The target is a bacterial VOC family protein.

Target sequence: MADSPLTGIAHIGLRVFELARSRAFYDQLGFEFIMGPVGPEPIALLRHPAGIELNLILNGISGDAGNMLMDAVDKHAGYTHVAFEVRDMAQTQEMLRTAGIAVTEGPIDFPGGARALFIRDPDRNVVELNQPAT

Starting binder sequence: VRWELSIKRAEDDDDDDYVLDFVRIDEDEDGNEVEEKEEMIISKKLAAPLLGNREATEAFADFALEKARRR

All structures here are models, and the effects on binding are estimates drawn from them, untested by experiment.

## Candidate 1

Changing the binder's Met40 to Leu, Ile41 to Leu and Arg71 to Asn gives a better predicted binder. Both strand positions keep their contacts: Leu40 lies against target Met35, Gly36 and Val38, while Leu41 meets target Phe33 and forms a backbone hydrogen bond with Gly36. Asn71 only grazes target Glu41, giving up arginine's salt bridge there and its contacts with target His11 and Ile57. These contacts do not explain the gain. All three changes enter the baseline.

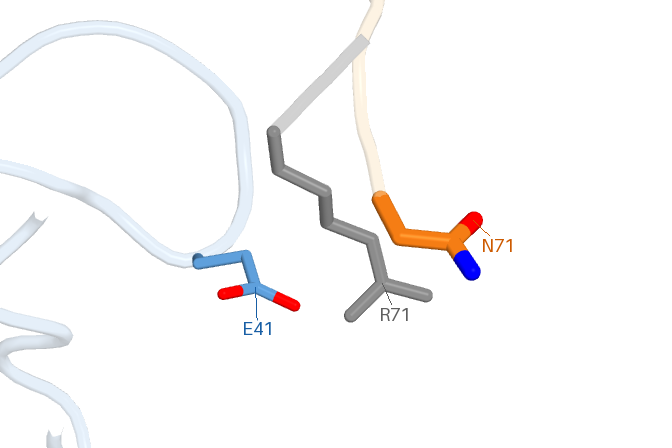
Arg71 to Asn near target Glu41, with the old side chain gray, the new one orange and the target blue. These views use one predicted model apiece and draw its polar contacts as dashes; a bond that most other predictions lack is treated as absent in the text.

## Candidate 2

With Asp15 to Tyr and Ala68 to Gly, predicted affinity increases. In a binder loop, Tyr15 loses aspartate's salt bridge to target Arg23 but still rests against it, as aromatic rings often do with arginine. Gly68, in the second helix, trades alanine's contact with target Val38 for glancing approaches to Val38, Gly39, Pro40 and Ile43, perhaps letting that loop settle closer. Either change could be responsible, and both are kept.

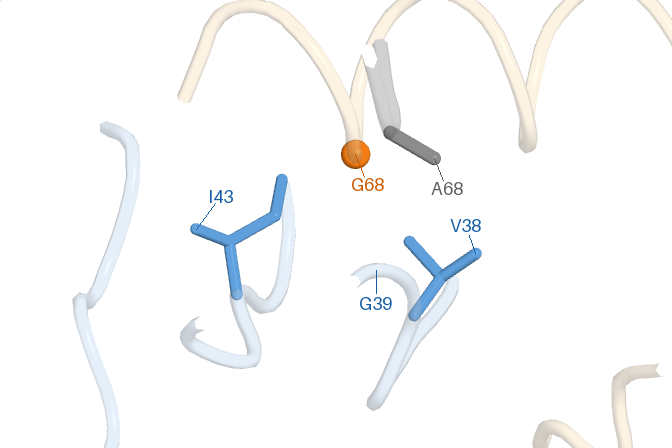
Ala68 to Gly beside target Val38, Gly39 and Ile43.

## Candidate 3

Glu4 to Phe and Ala48 to Gly leave predicted binding about the same. Neither binder position makes a lasting target contact before or after, which fits the result. The baseline stays.

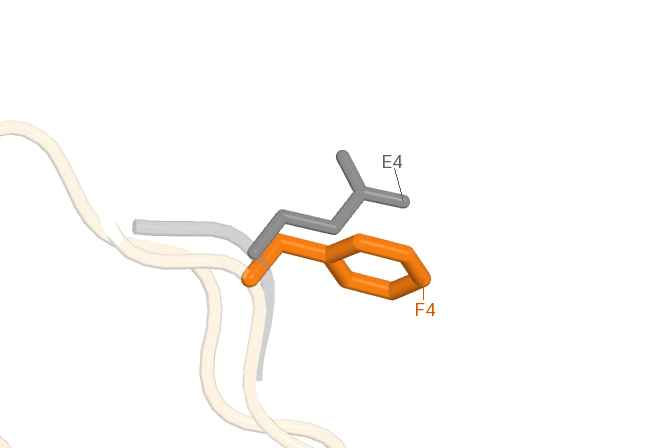
Glu4 to Phe, with no target residue near enough to show.

## Candidate 4

The predicted effect of Asp17 to Glu and Leu46 to Val is neutral. The longer Glu17 preserves the salt bridge to target Arg23 and also reaches Phe33. Val46, in the binder's first helix, touches target Ile34 as leucine does. Both conserve their chemistry, and neither is adopted here.

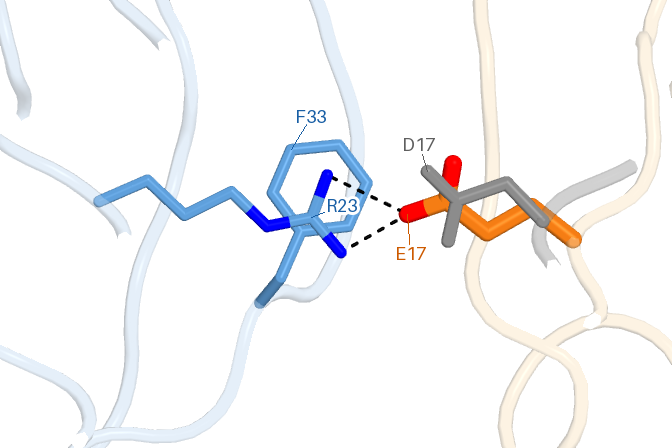
Asp17 to Glu with target Arg23 and Phe33.

## Candidate 5

A candidate carrying Leu46 to Tyr, Gly68 to Ile and Asn71 to Thr ranks level with the baseline. Tyr46 keeps target Ile34 and adds a hydrogen bond to Glu32, and Ile68 leans on target Val38 and Gly39. Thr71 touches target Glu41 but not Ile43, whereas the baseline's Asn71 now meets both. Binder Glu38 also loses its hydrogen bond to target Gly39. Gains and losses may cancel, and the baseline stands.

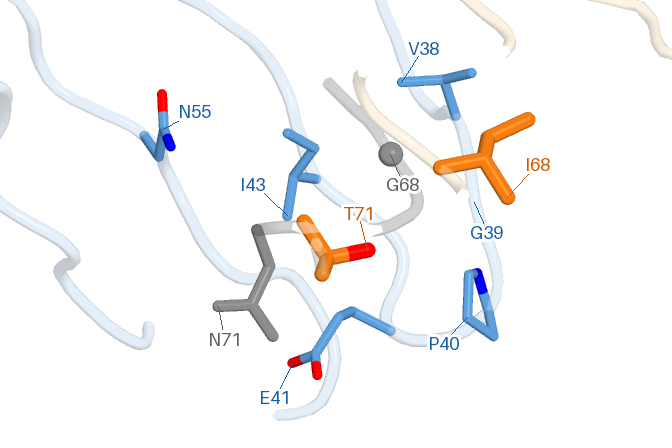
Asn71 to Thr and Gly68 to Ile near target Val38, Gly39, Glu41 and Ile43.

## Candidate 6

Ser43 to Ile, Lys45 to Asn and Lys67 to Phe produce a much poorer predicted binder. No reliable complex emerges, so only the old contacts offer clues. Binder Ser43 hydrogen-bonds to the backbones of target Phe33 and Ile34, while Lys45 and Lys67 form salt bridges with target Glu32 and Glu53, respectively. Removing a hydroxyl and both charges plausibly strips away polar anchors. The changes are dropped.

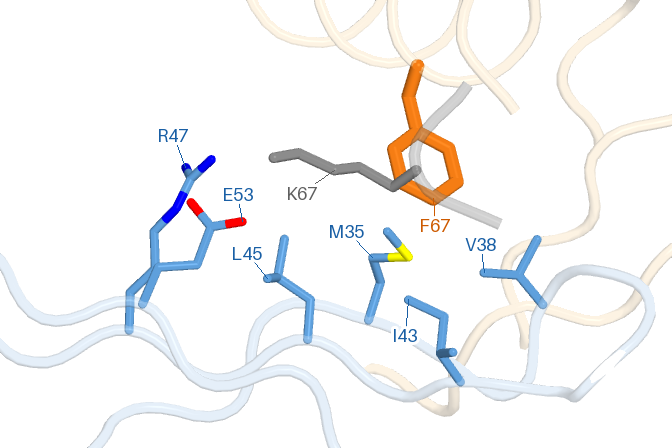
Lys67 to Phe, overlaid on the earlier pose, near target Met35, Leu45, Arg47 and Glu53.

## Candidate 7

Predicted affinity decreases sharply with Ala64 to Met, Leu65 to Met and Gly68 to Ala. The binder's placement becomes uncertain. In the baseline, Ala64 sits against target Met35, Leu65 has no regular target partner, and Gly68 skims the target's Val38 loop. Crowding at 64 is a reasonable suspicion, though unproven. None is kept.

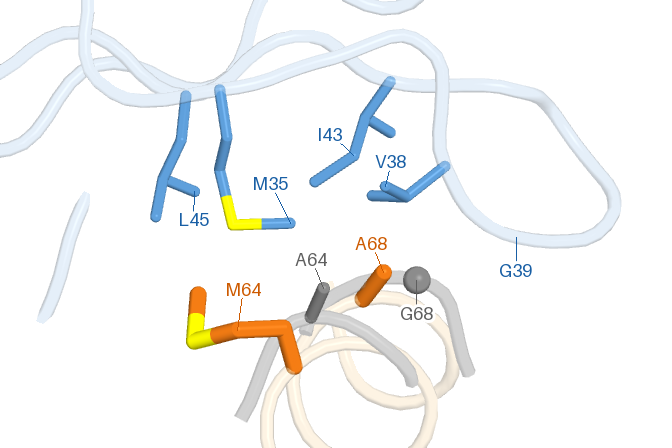
Gly68 to Ala and Ala64 to Met near target Met35, Val38 and Gly39.

## Candidate 8

With Leu41 to His and Gly68 to Tyr, the design is expected to be a far weaker binder. His41 retains the backbone bond to target Gly36 but loses Phe33. Tyr68 contacts target Met35, Val38, Gly39 and Ile43, yet binder Glu38 and Ser43 lose their hydrogen bonds to the backbones of target Gly39 and Phe33. The ring may gain its contacts by displacing the binder's strand, although His41 could also contribute. Both are rejected.

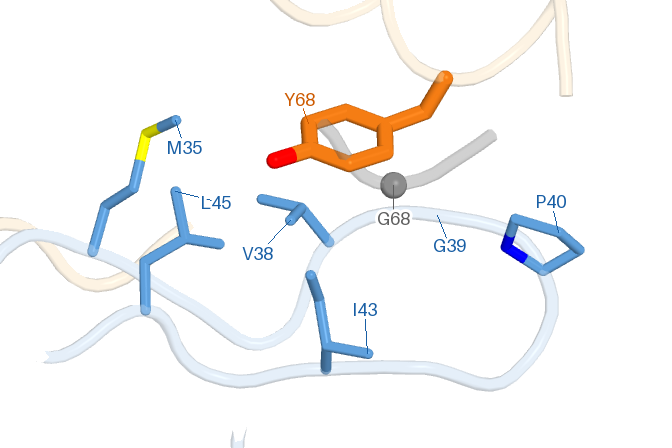
Gly68 to Tyr among target Met35, Val38, Gly39 and Ile43.

## Candidate 9

Tyr15 to Gly, Glu38 to Gly and Leu41 to Asp rank far worse. The glycines give up Tyr15's contact with target Arg23 and Glu38's hold on target Val38 and Gly39, and may loosen the binder's fold. Asp41 maintains both target Phe33 and the Gly36 backbone bond, but a charge beside that ring is probably less suitable than leucine. The baseline is unchanged.

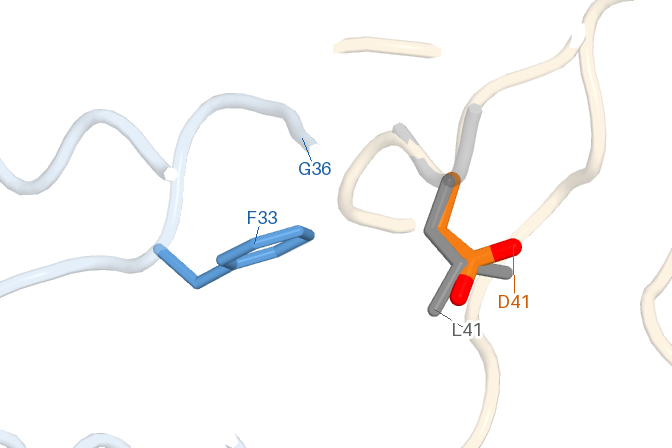
Leu41 to Asp with target Phe33 and Gly36.

## Candidate 10

For Glu38 to Leu, Glu39 to Asp and Leu40 to Gln, the predicted effect is strongly negative. The model yields no trustworthy binding arrangement. Leu38 cannot supply a side-chain hydrogen bond to target Gly39, and Gln40 puts a polar group where leucine covers target Met35 and Gly36. These seem likelier causes than shortening binder Glu39, which only brushes target Pro37. All are discarded.

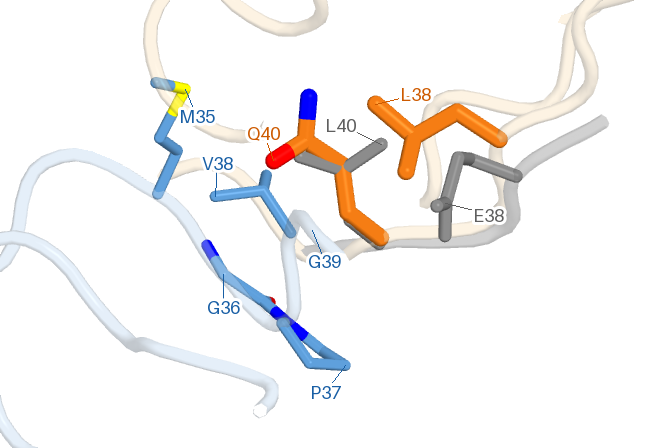
Leu40 to Gln and Glu38 to Leu along target Met35 through Gly39.

## Candidate 11

Combining Ile42 to Phe, Lys45 to Gln and Gly68 to Ala makes a poorer predicted binder. Phe42 still meets target Met35, but neighboring binder Leu40 no longer does. Gln45 forfeits the salt bridge to target Glu32. Ala68 restores the starting contact with target Val38. The lost charge pair or disturbed packing could account for the decline, and the baseline holds.

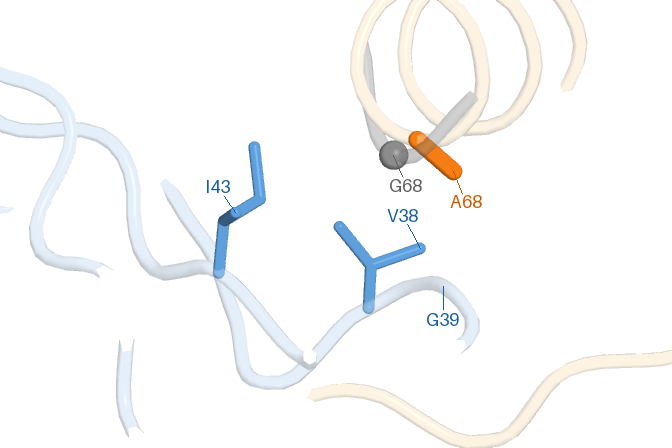
Gly68 to Ala near target Val38, Gly39 and Ile43.

## Candidate 12

Leu5 to Tyr, Leu46 to Val and Arg70 to Ser have a positive predicted effect. Binder positions 5 and 70 lack lasting target contacts either way, and Val46 preserves the contact with target Ile34, as in the neutral Candidate 4. Binder Lys67 slips off target Leu45. The contacts leave the improvement unexplained; an effect within the binder's fold is possible. This becomes the baseline.

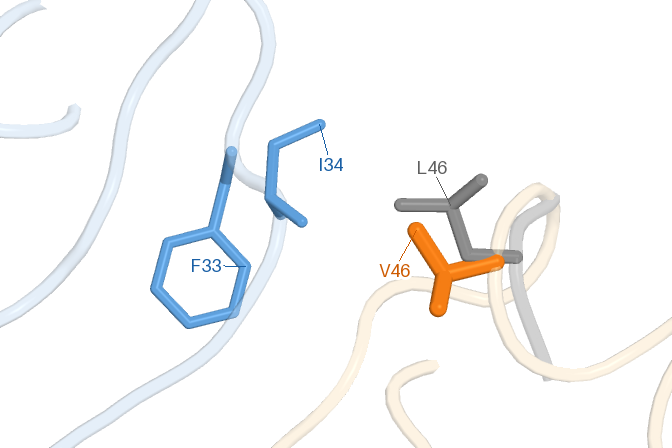
Leu46 to Val beside target Phe33 and Ile34.

## Candidate 13

Predicted affinity decreases after Tyr15 to Leu, Leu40 to Val and Leu41 to Thr. Leu15 scarcely reaches target Arg23. Val40 and Thr41 keep their target partners, Phe33, Met35 and Gly36, including the backbone bond. The smaller side chains probably cover those surfaces less fully, so keeping a contact need not preserve its value. None carries forward.

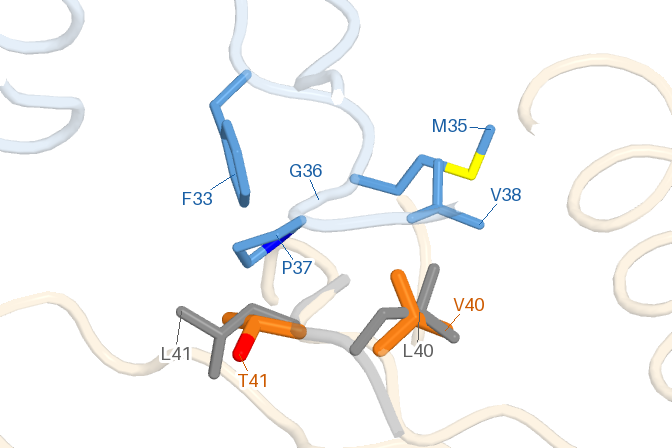
Leu40 to Val and Leu41 to Thr along target Phe33, Met35 and Gly36.

## Candidate 14

Ser43 to Ile together with Gly68 to Trp is expected to bind much more weakly. No dependable pose is found. Ile43 lacks serine's hydroxyl for the backbone of target Phe33, and tryptophan adds great bulk by the target's Val38 loop. The result echoes Candidates 6 and 8 without isolating either change. Both are dropped.

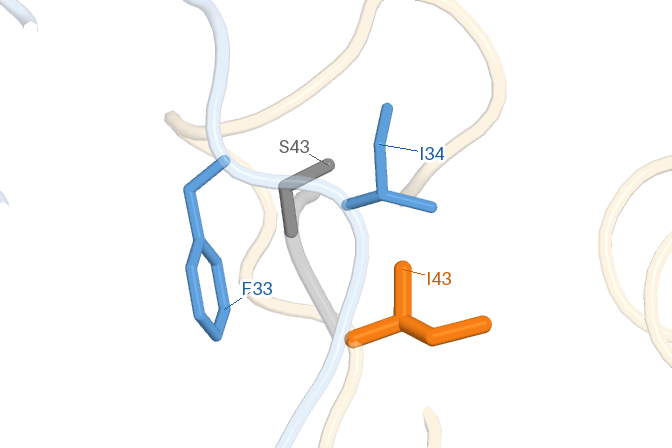
Ser43 to Ile, overlaid on the earlier pose, beside target Phe33 and Ile34.

## Candidate 15

The pair Ile42 to Leu and Ala64 to Asp ranks much worse. Leu42 stays against target Met35, but Asp64 hardly touches it. Binder Phe63 loses Met35 too, and binder Glu38 loses target Val38 and Gly39. A charge intruding on this hydrophobic cluster is the likelier cause, though Leu42 may also alter the fit. The baseline remains.

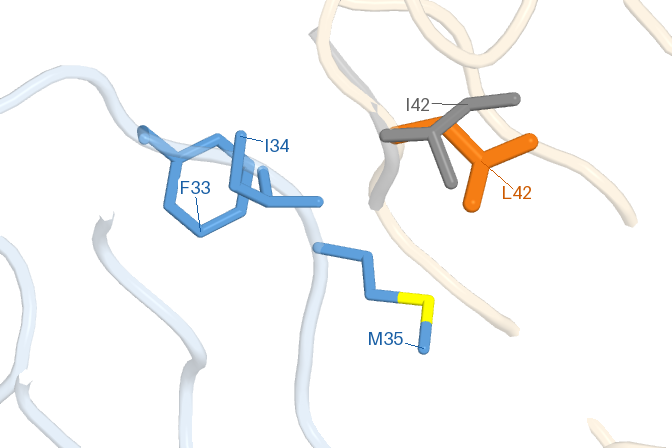
Ile42 to Leu near target Phe33, Ile34 and Met35.

## Candidate 16

Asp17 to Asn, Leu40 to Arg and Ile42 to Val yield a far poorer predicted binder. Its position on the target is unresolved. Asn17 removes the charge that pairs with target Arg23, while Arg40 adds charge and Val42 trims hydrophobic surface around target Met35. Any of these could contribute, and none is kept.

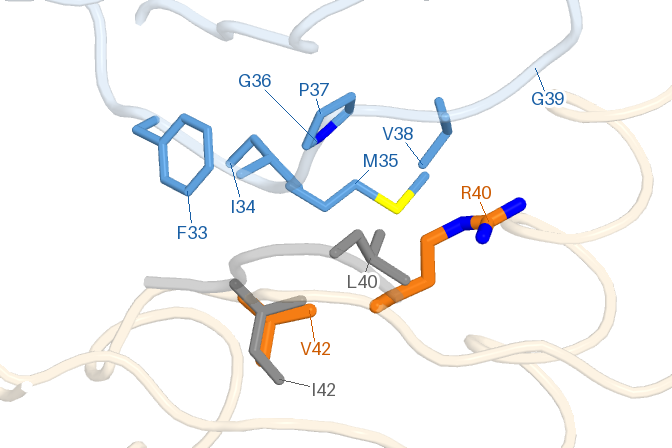
Leu40 to Arg and Ile42 to Val along target Phe33 through Gly39.

## What the target favors

Candidate 12 is the best design, ranking far better than the start, with a confidently modeled interface. It carries Tyr5, Tyr15, Leu40, Leu41, Val46, Gly68, Ser70 and Asn71.

Final binder sequence: VRWEYSIKRAEDDDYDDYVLDFVRIDEDEDGNEVEEKEELLISKKVAAPLLGNREATEAFADFALEKGRSN

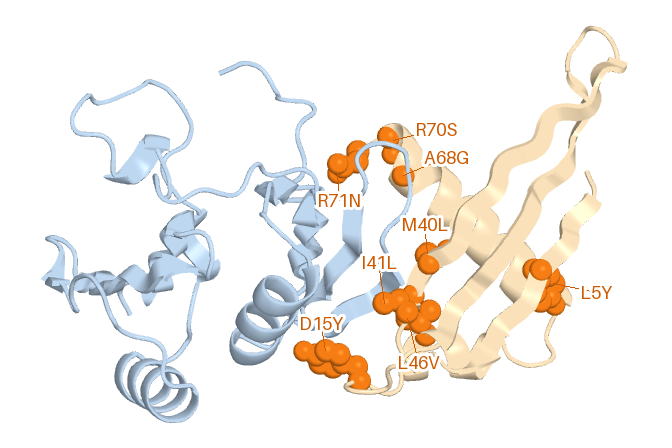
The final complex, with the target pale blue, the binder pale orange and side chains that differ from the start as orange spheres.

The predictions favor a binder strand running along target Phe33 to Gly36, held by backbone hydrogen bonds from binder Leu41 and Ser43. Target Met35 is the hydrophobic center, enclosed by binder Leu40, Ile42, Phe60, Phe63 and Ala64. Positions 40 to 42 appear to want sizable aliphatic side chains, and 64 a small nonpolar one. Position 46, against target Ile34, accommodates Leu, Val or Tyr.

Around this core, the models favor keeping the hydrogen bonds from binder Glu38 and Ser43 to the target backbone, Tyr15 and an acid at 17 for target Arg23, and lysines at 45 and 67 for target Glu32 and Glu53. Glycine suits position 68, although isoleucine is tolerated in one combination.

The patterns to avoid are polar or charged side chains at 40, 41 or 64, isoleucine at 43, and aromatic bulk at 68. Because every candidate combines changes, these preferences are inferences rather than isolated effects.